A nanobody against an opisthorchiid uPAR/Ly6 domain protein

A site made mostly of loops poses an awkward chemical problem. Exposed backbone and polar side chains lie among small hydrophobic patches, and a binder has to cover the patches while replacing the hydrogen bonds that the polar groups make with water. The target here is a uPAR/Ly6 domain-containing protein from the Opisthorchiidae, possibly one domain of a longer chain, and the binder is a 125-residue nanobody. All structures and outcomes below come from computational prediction rather than measurement, and real binding may differ.

Target sequence: MIIFLFAALVLKASQAQDDGPRFSCYHTRDLNFNPDTATILPNCQNCVLEETFSAGRLIAVNRLCVGKTCQSFQHVYNGNGQNRYCCTSQLCNVDKETAEKCRT

Starting nanobody: QVQLVETGGGLVQAGGSLRLSCAASGRTSSISIMAWFRQAPGTEREFVALINRGGKTAYADSVKGRFVISRDNDKNMAYLQMNSLKSEDTAIYYCGARDYKLRPSSNYYDPMDYWGQGTQVTVSS

This is the structural model for those sequences.
């Protein structure tokens, strides 16, 4: 009984130690992104930069603070859809080039 | 080219306070982020606090409520007011700065474009 309780406690502590580092991310929907005034959220596990295309034109760039689950994808077809870039360093979602270089 | 110089480190008793200063000089007009990181022996450099030119801030959970970052854009200064200090706050504290006109080149893992040389903070219990 006590041995199983200690094993469960060790597993929970191991999982907490494996959470990995935390980063600050820009967190804003912004037609004209300004790093001097943009909202920043702390303690993110991933930063996101997400481009939205409509009719072949980039119409929005969203910047997000997200948790452990983040999947990058390129889903723009016939000029419509989204590209998502997940990255794991401080403020890596400042632009696409930085997000791509700082990917997990 | 930007140089960062930290001052204000030292020895302080647990529960005490200390104020760090970071002076930036050189081509500072495009510095968007000023930040503090710290490093204790045997650990990686960890984020403490940051502030952008417009005054938005972020803090590590371990210092939130105890530390306050501020900046004076006209003087190119950033400050870290550290209150309720604990022995686990013992570290070398580094000022960092991010230039929004620079792009990362060969050092993709460096969160800041410029670093100071650091100032030691030692909290005795």
């Amino acid at each position: 009984m006590i041995i199983f309780l200690f094993a469960a406690l060790v597993l929970k502590a191991s999982q907490a130690q494996d959470d990995g580092p935390r980063f600050s991310c820009y967190h804003t929907r912004d037609l004209n992104f300004n790093p001097d005034t943009a909202t920043i959220l702390p303690n993110c596990q991933n930063c996101v930069l997400e481009e939205t295309f409509s009719a072949g034109r980039l119409i929005a760039v969203n910047r997000l603070c997200v948790g452990k689950t983040c999947q990058s994808f390129q889903h723009v077809y016939n000029g419509n859809g989204q590209n998502r870039y997940c990255c794991t360093s401080q403020l890596c979602n400042v632009d696409k080039e930085t997000a791509e270089k700082c990917r997990t | 080219q930007v140089q960062l110089v930290e001052t204000g480190g030292g020895l302080v008793q647990a529960g005490g306070s200390l104020r760090l200063s970071c002076a930036a000089s050189g081509r500072t007009s495009s510095i968007s982020i000023m930040a503090w990181f710290r490093q204790a022996p045997g650990t990686e450099r960890e984020f403490v606090a940051l502030i952008n030119r417009g005054g938005k801030t972020a803090y590590a959970d371990s210092v939130k409520g105890r530390f306050v970052i501020s900046r004076d854009n006209d003087k190119n200064m950033a400050y870290l007011q550290m209150n309720s200090l604990k022995s686990e706050d013992t570290a070398i504290y580094y000022c960092g700065a991010r230039d929004y006109k620079l792009r990362p080149s060969s050092n993709y893992y460096d969160p800041m474009d410029y670093w100071g040389q650091g100032t030691q903070v030692t909290v005795s219990s």

Residues are numbered sequentially along each chain, without an antibody numbering scheme. In the starting model, the binder's CDR2 lies against the target loop from Pro35 to Ala38, binder Ile33 and Leu50 pack on target Leu91, and CDR3 reaches target Gln90, Asp95, Thr98 and Lys101. Each design is made from, and compared with, the best sequence so far, which we call the parent sequence.

Design 1. The binder is changed by Gly54 to Asn, and what follows is a predicted impairment of binding. In the parent, this CDR2 glycine makes a backbone-to-backbone hydrogen bond with target Asp36, whereas the mutant has no reliable docked position. Asparagine has the same backbone groups to offer, so the likely trouble is the room its side chain takes or a change in the loop's preferred shape. Gly54 stays.

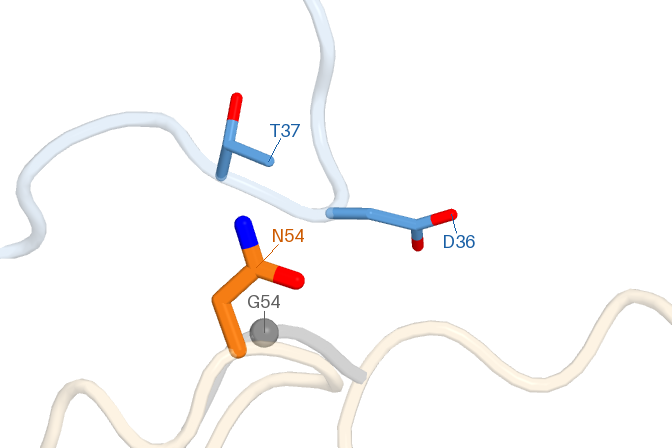
Binder Gly54 to Asn beside target Asp36 and Thr37, with the old residue in gray, the new side chain in orange and the target in blue. Throughout, dashed lines are the polar contacts of just the one model drawn; the text counts only contacts that most of the models share.

Design 2. For Gly54 to Leu together with Lys56 to Leu, the takeaway is that predicted binding deteriorates. Gly54 has its bond to target Asp36, and Lys56, also in CDR2, only grazes target Thr37 and Ala38. With both leucines present, the model cannot place the binder with confidence. Hydrophobic side chains seem a poor match for this polar stretch, although we cannot divide the cost between them. Neither is kept.

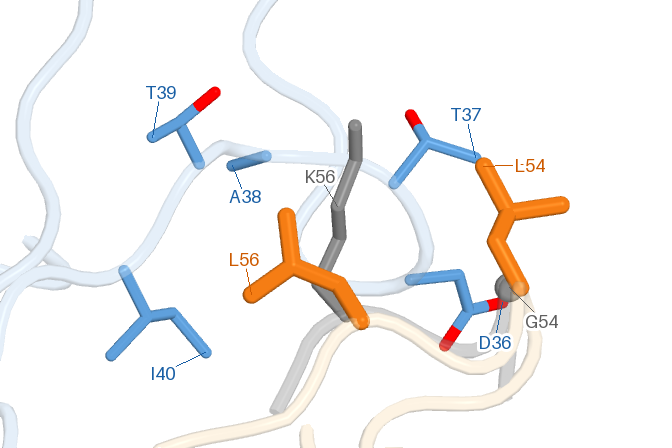
Binder Gly54 to Leu and Lys56 to Leu, laid onto the parent's pose, beside target Asp36 through Ile40.

Design 3. Here is what Ser32 to Asp and Tyr108 to Asp do to this binder: they lower its predicted affinity. In the parent, Ser32 of CDR1 lightly brushes target Pro35 and Asp36, and Tyr108 of CDR3 packs on target Lys101. No dependable pose emerges for the mutant. A carboxylate at 32 could repel Asp36, and one at 108 gives up ring packing even if its charge suits a lysine. Either might be responsible, and both are dropped.

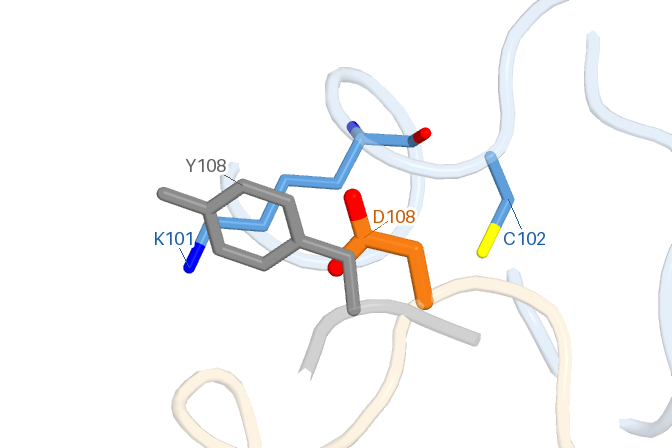
Binder Tyr108 to Asp near target Lys101 and Cys102.

Design 4. Changing Pro111 to Tyr brings a predicted enhancement of binding. The CDR3 proline packs on target Gln90, yet the tyrosine makes no steady contact with the target. The gains are next door: binder Tyr109 now packs on target Pro21 and forms a backbone-to-backbone hydrogen bond with Gln90, and binder Asn107 packs on target Cys102. Binder Tyr108 meanwhile leaves target Lys101. Removing the proline's backbone constraint plausibly lets CDR3 settle differently. Tyr111 joins the parent sequence.

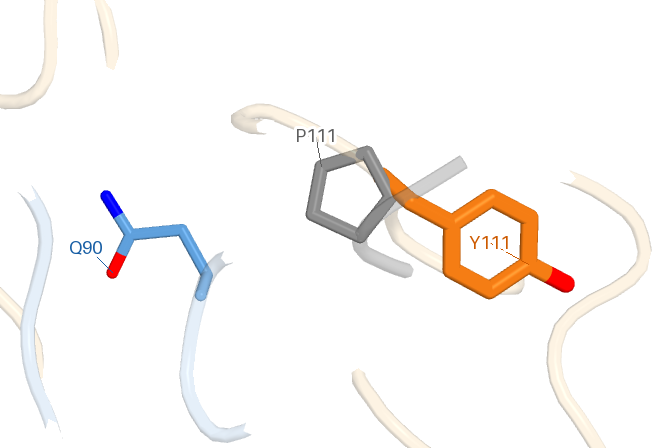
Binder Pro111 to Tyr beside target Gln90.

Design 5. With Gly54 to Lys, predicted binding deteriorates sharply. A lysine might look like a natural partner for target Asp36, but the glycine's bond to that residue runs between backbones, and the mutant no longer docks convincingly. As with asparagine, the inference is that this close approach has little tolerance for a side chain, even one of complementary charge. The parent is unchanged.

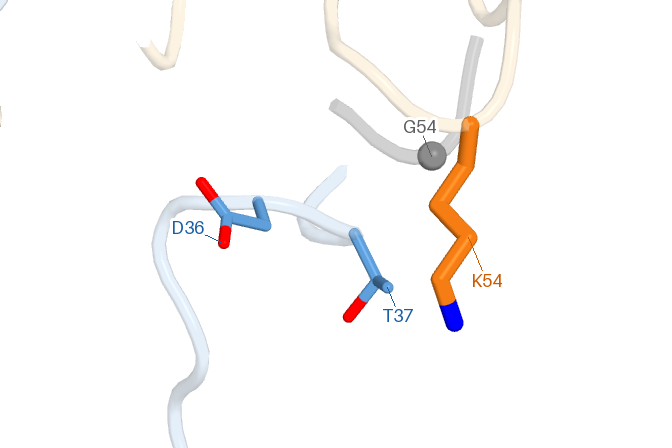
Binder Gly54 to Lys beside target Asp36 and Thr37.

Design 6. Mutating Ile31 to Val and Tyr108 to Ser raises the modelled affinity. Position 31 in CDR1 has no steady target contact with either residue. Tyr108 by now only skims target Ser89, and the serine skims Ser89 and Gln90. Both mutations trim side chains that do little at the interface, but such faint contacts do not explain the gain, and neither mutation can be credited alone. Both are carried forward.

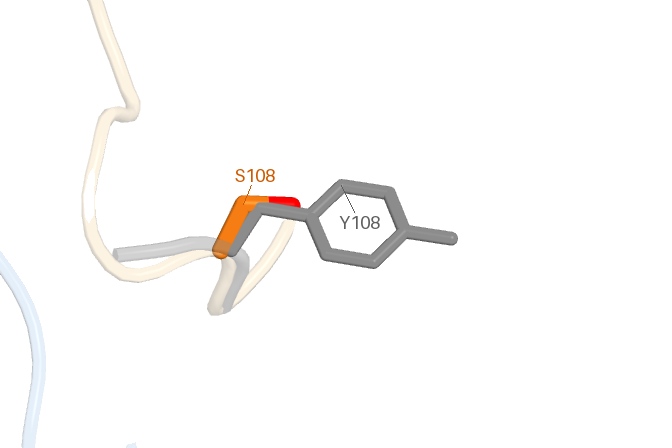
Binder Tyr108 to Ser, with no target residue close enough to be drawn.

Design 7. The binder is changed by Arg53 to Leu and Tyr109 to Ser, and a severe impairment of binding is predicted. Arg53 of CDR2 packs on target Asp36, where its positive charge is well suited. Tyr109 packs on target Pro21 and Phe23 while its backbone bonds to Gln90. The mutant has no trustworthy pose. Leucine removes the charge and serine removes the ring, so two parts of the interface are probably weakened at once, in unknown proportion. We keep the parent.

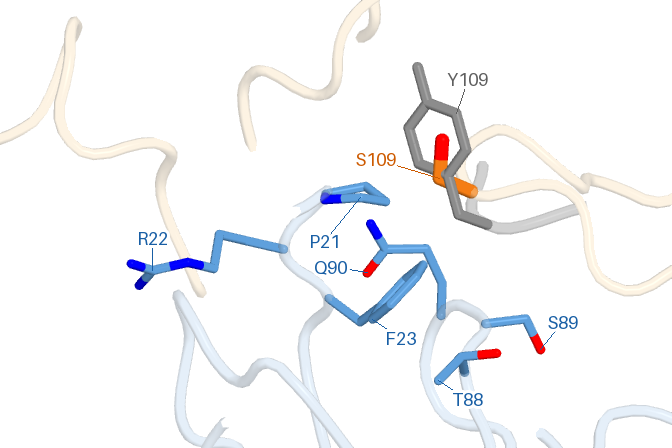
Binder Tyr109 to Ser near target Pro21, Phe23, Ser89 and Gln90.

Design 8. The takeaway for Asn52 to Arg with Tyr100 to Phe is that expected binding deteriorates badly. Asn52 in CDR2 hydrogen-bonds to the backbone of target Pro35, Asp36 and Ala38 and packs on Asp36, while Tyr100 in CDR3 packs on Pro35. The model finds no convincing complex for the mutant. A long arginine is unlikely to reproduce the bonds of a compact amide, which makes it the stronger suspect, but the lost tyrosine hydroxyl is not tested separately. Neither mutation is retained.

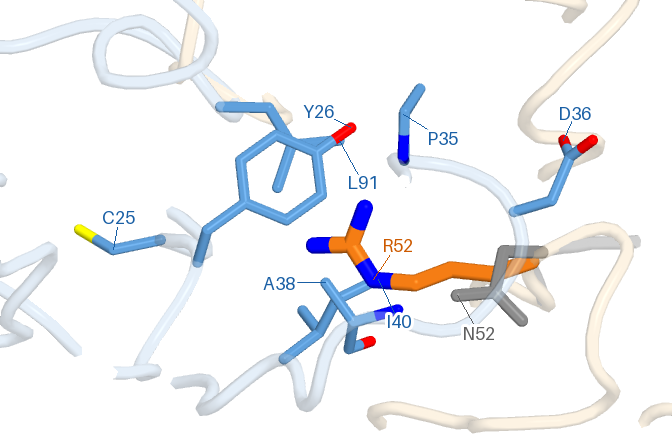
Binder Asn52 to Arg, laid onto the parent's pose, among target Tyr26, Pro35, Asp36, Ala38, Ile40 and Leu91.

Design 9. Here is what Asp99 to Ser does to this parent: it lowers predicted affinity. Neither residue at this CDR3 position holds a contact with the target, so the effect appears indirect. Binder Tyr100 gains packing and a hydrogen bond with target Asp36, while binder Lys56 trades its hydrogen bond to the backbone of target Thr37 for simple packing. That trade may be costly, though the contacts give no clear account of the net loss. The mutation is not carried forward.

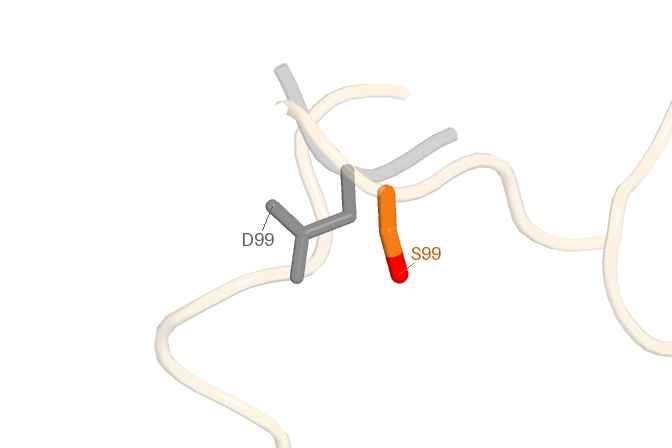
Binder Asp99 to Ser, with no target residue within drawing range.

Design 10. The binder is changed by Gly54 to His, and what follows is a large predicted impairment. The glycine's backbone bond to target Asp36 gives way to a complex the model cannot settle on. An amide, an amine and now an imidazole have each lost as single mutations, which suggests that the common problem is having a side chain here at all. Gly54 remains.

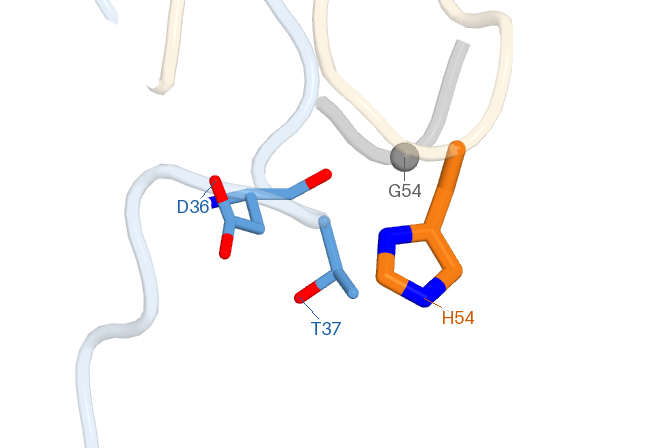
Binder Gly54 to His beside target Asp36 and Thr37.

Design 11. For Met112 to Tyr, predicted binding deteriorates greatly. The CDR3 methionine makes no steady target contact, yet the tyrosine mutant lacks a credible pose. No lost contact at this position explains that, though the ring might disturb how the loop folds in this sequence. The parent stands.

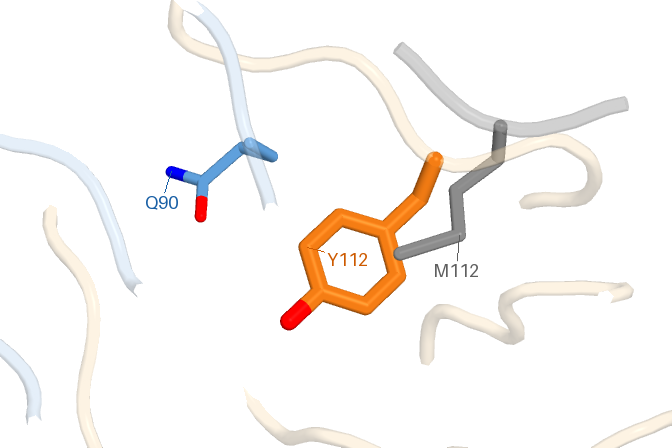
Binder Met112 to Tyr near target Gln90.

Design 12. Mutating Leu102 to Lys together with Met112 to Tyr raises the computed affinity. Position 102 in CDR3 stays clear of the target, but Tyr112 now packs on target Gln90. Binder Ile33, Phe47 and Arg98 gain packing on target Ile40, Pro42 and Leu91 respectively, while binder Asp61 loses its hydrogen bond to target Asn43. Lys102 is the only difference from design 11, so it turns the outcome around in the presence of Tyr112, perhaps by favoring a loop shape that accommodates the ring. We have no result for Lys102 alone. Both mutations enter the parent sequence.

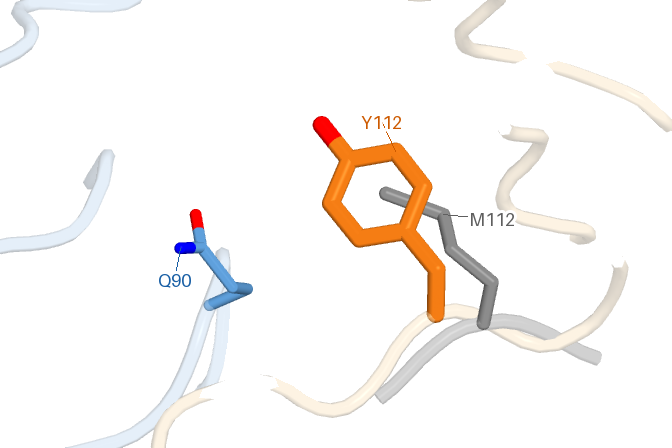
Binder Met112 to Tyr, in the design that also carries Leu102 to Lys, beside target Gln90.

Design 13. Changing Leu50 to Asp and Tyr111 to Asp leads to a heavy predicted impairment of binding. Leu50 of CDR2 packs on target Ile40, and Tyr111 only brushes target Ser89 and Gln90. The mutant cannot be docked with any assurance. Pressing a carboxylate against isoleucine would strip away its water without supplying a partner, so position 50 is the likelier cause, although Asp111 may contribute. Both are discarded.

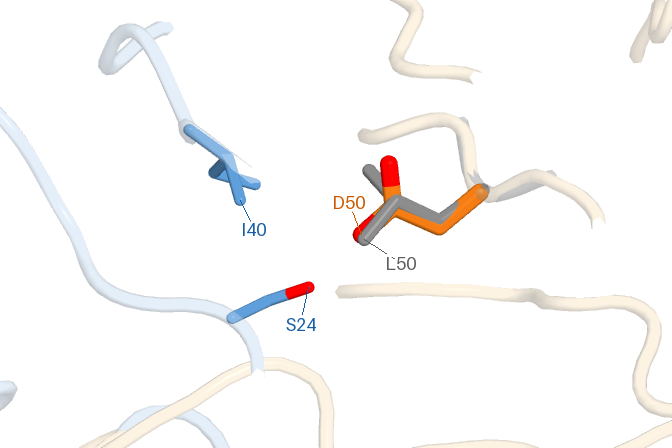
Binder Leu50 to Asp, laid onto the parent's pose, near target Ser24 and Ile40.

Design 14. The takeaway for Asp99 to Ser in the current parent is that predicted binding improves. Position 99 still makes no steady target contact, but the pose shifts. Binder Ser32 exchanges packing on target Pro35 for hydrogen bonds to the Pro35 backbone and to Asp36, and binder Asp61 regains its bond to target Asn43. Binder Ile33 and Phe47 give up their packing on target Ile40 and Pro42. The same mutation loses in design 9, so its value appears to depend on Lys102 and Tyr112, the only differences between the two parents. Ser99 is adopted.

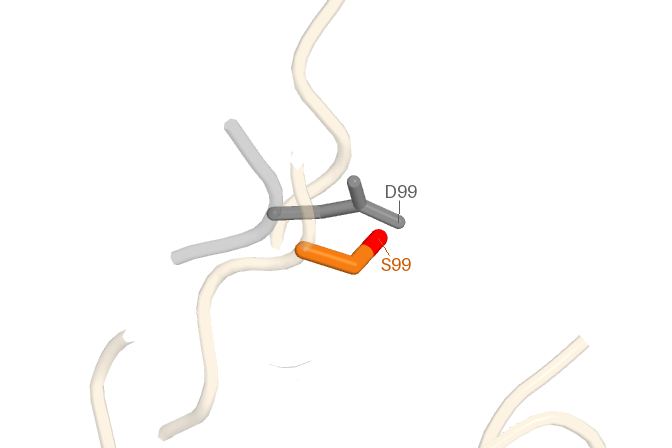
Binder Asp99 to Ser, with no target residue near enough to appear.

Design 15. Here is what Ser32 to Ile does: it lowers expected affinity by a wide margin. The serine hydrogen-bonds to target Asp36 and the backbone of Pro35, and with isoleucine the pose becomes uncertain. A branched hydrocarbon cannot replace a hydroxyl's bonds and probably crowds the polar groups left behind. Ser32 is kept.

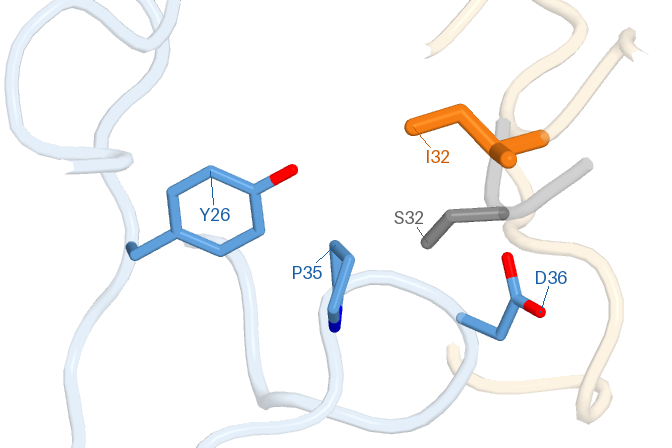
Binder Ser32 to Ile beside target Tyr26, Pro35 and Asp36.

Design 16. The binder is changed by Ser32 to Asp and Gly54 to Lys, with a major predicted impairment. Both original residues hydrogen-bond to target Asp36, Ser32 also bonds to the Pro35 backbone, and the mutant has no reliable pose. Aspartate cannot normally donate these bonds and brings a like charge toward Asp36. Since Lys54 alone is very damaging in an earlier parent, however, the cost of Asp32 remains unknown. Neither is taken forward.

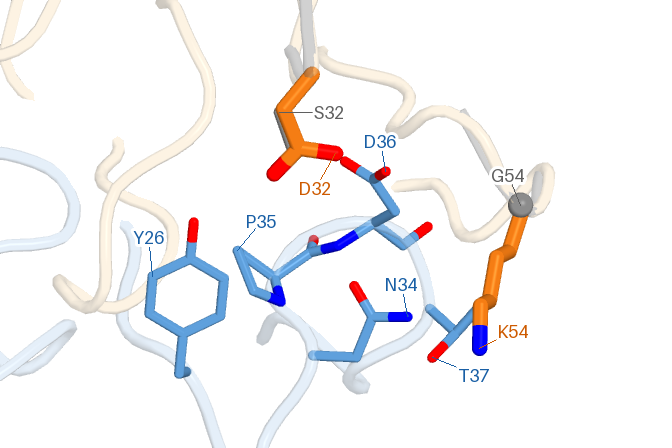
Binder Ser32 to Asp and Gly54 to Lys, laid onto the parent's pose, around target Tyr26 and Asn34 through Thr37.

Design 17. For Gly54 to Asp with Tyr100 to Arg, modelled binding deteriorates steeply. Gly54 bonds to the backbone of target Asp36, while Tyr100 now hydrogen-bonds to target Tyr26 and packs on Pro35 and Val94. The mutant yields no well-defined complex. Aspartate adds both bulk and a repelling charge near Asp36, and arginine seems a poor substitute for a ring on a hydrophobic patch. The mutation at 54 could be enough by itself, and both are rejected.

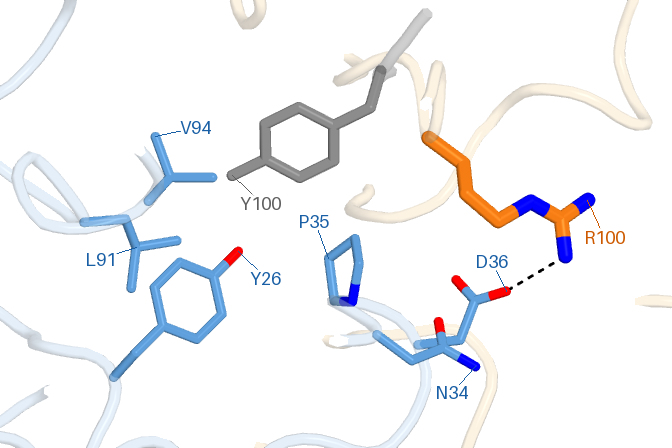
Binder Tyr100 to Arg among target Tyr26, Pro35, Asp36, Leu91 and Val94.

The best sequence overall is design 14, which is predicted to bind far better than the starting nanobody and has a confidently modelled interface. It carries Ile31 to Val, Asp99 to Ser, Leu102 to Lys, Tyr108 to Ser, Pro111 to Tyr and Met112 to Tyr. None of these six is a main contact in the final model, so they probably act by changing how the loops present other residues.

Final nanobody: QVQLVETGGGLVQAGGSLRLSCAASGRTSSVSIMAWFRQAPGTEREFVALINRGGKTAYADSVKGRFVISRDNDKNMAYLQMNSLKSEDTAIYYCGARSYKKRPSSNSYDYYDYWGQGTQVTVSS

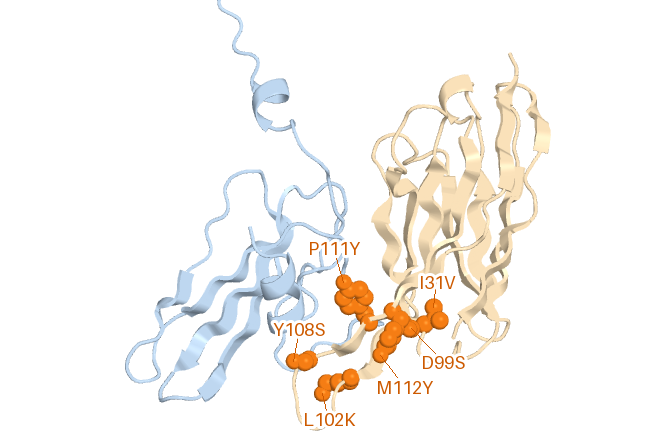
The final complex, with the target in pale blue, the binder in pale orange and the side chains that differ from the start as orange spheres.

Against this target, the predictions favor a close, polar fit to the loop from Pro35 to Ala38. On the binder, that means glycine at 54 for the backbone bond to target Asp36, a small hydroxyl at 32 and a compact amide at 52, with Arg53 against Asp36 and Lys56 bonding to the Thr37 backbone. Binder Asp61 and Arg98 add hydrogen bonds to target Asn43 and the Gln90 backbone.

The hydrophobic part is covered by aliphatic binder residues, Ile33, Leu50 and Ala58, on target Leu91, Ile40 and Pro42 respectively, and by two tyrosines. Binder Tyr100 packs on target Pro35 and Val94 and bonds to Tyr26, while Tyr109 ends up on target Phe33, Pro35, Val94 and Asp95, with a backbone hydrogen bond to Asp95.

The predictions argue most clearly against a side chain at binder position 54 and against hydrophobic bulk at 32. On the weaker evidence of paired mutations, they also disfavor acids at 32 and 50, arginine at 52 or 100, leucine at 53 and loss of the ring at 109. The predicted gains come mostly from CDR3 positions at or beyond the edge of the interface, where a mutation is best judged together with the rest of its loop.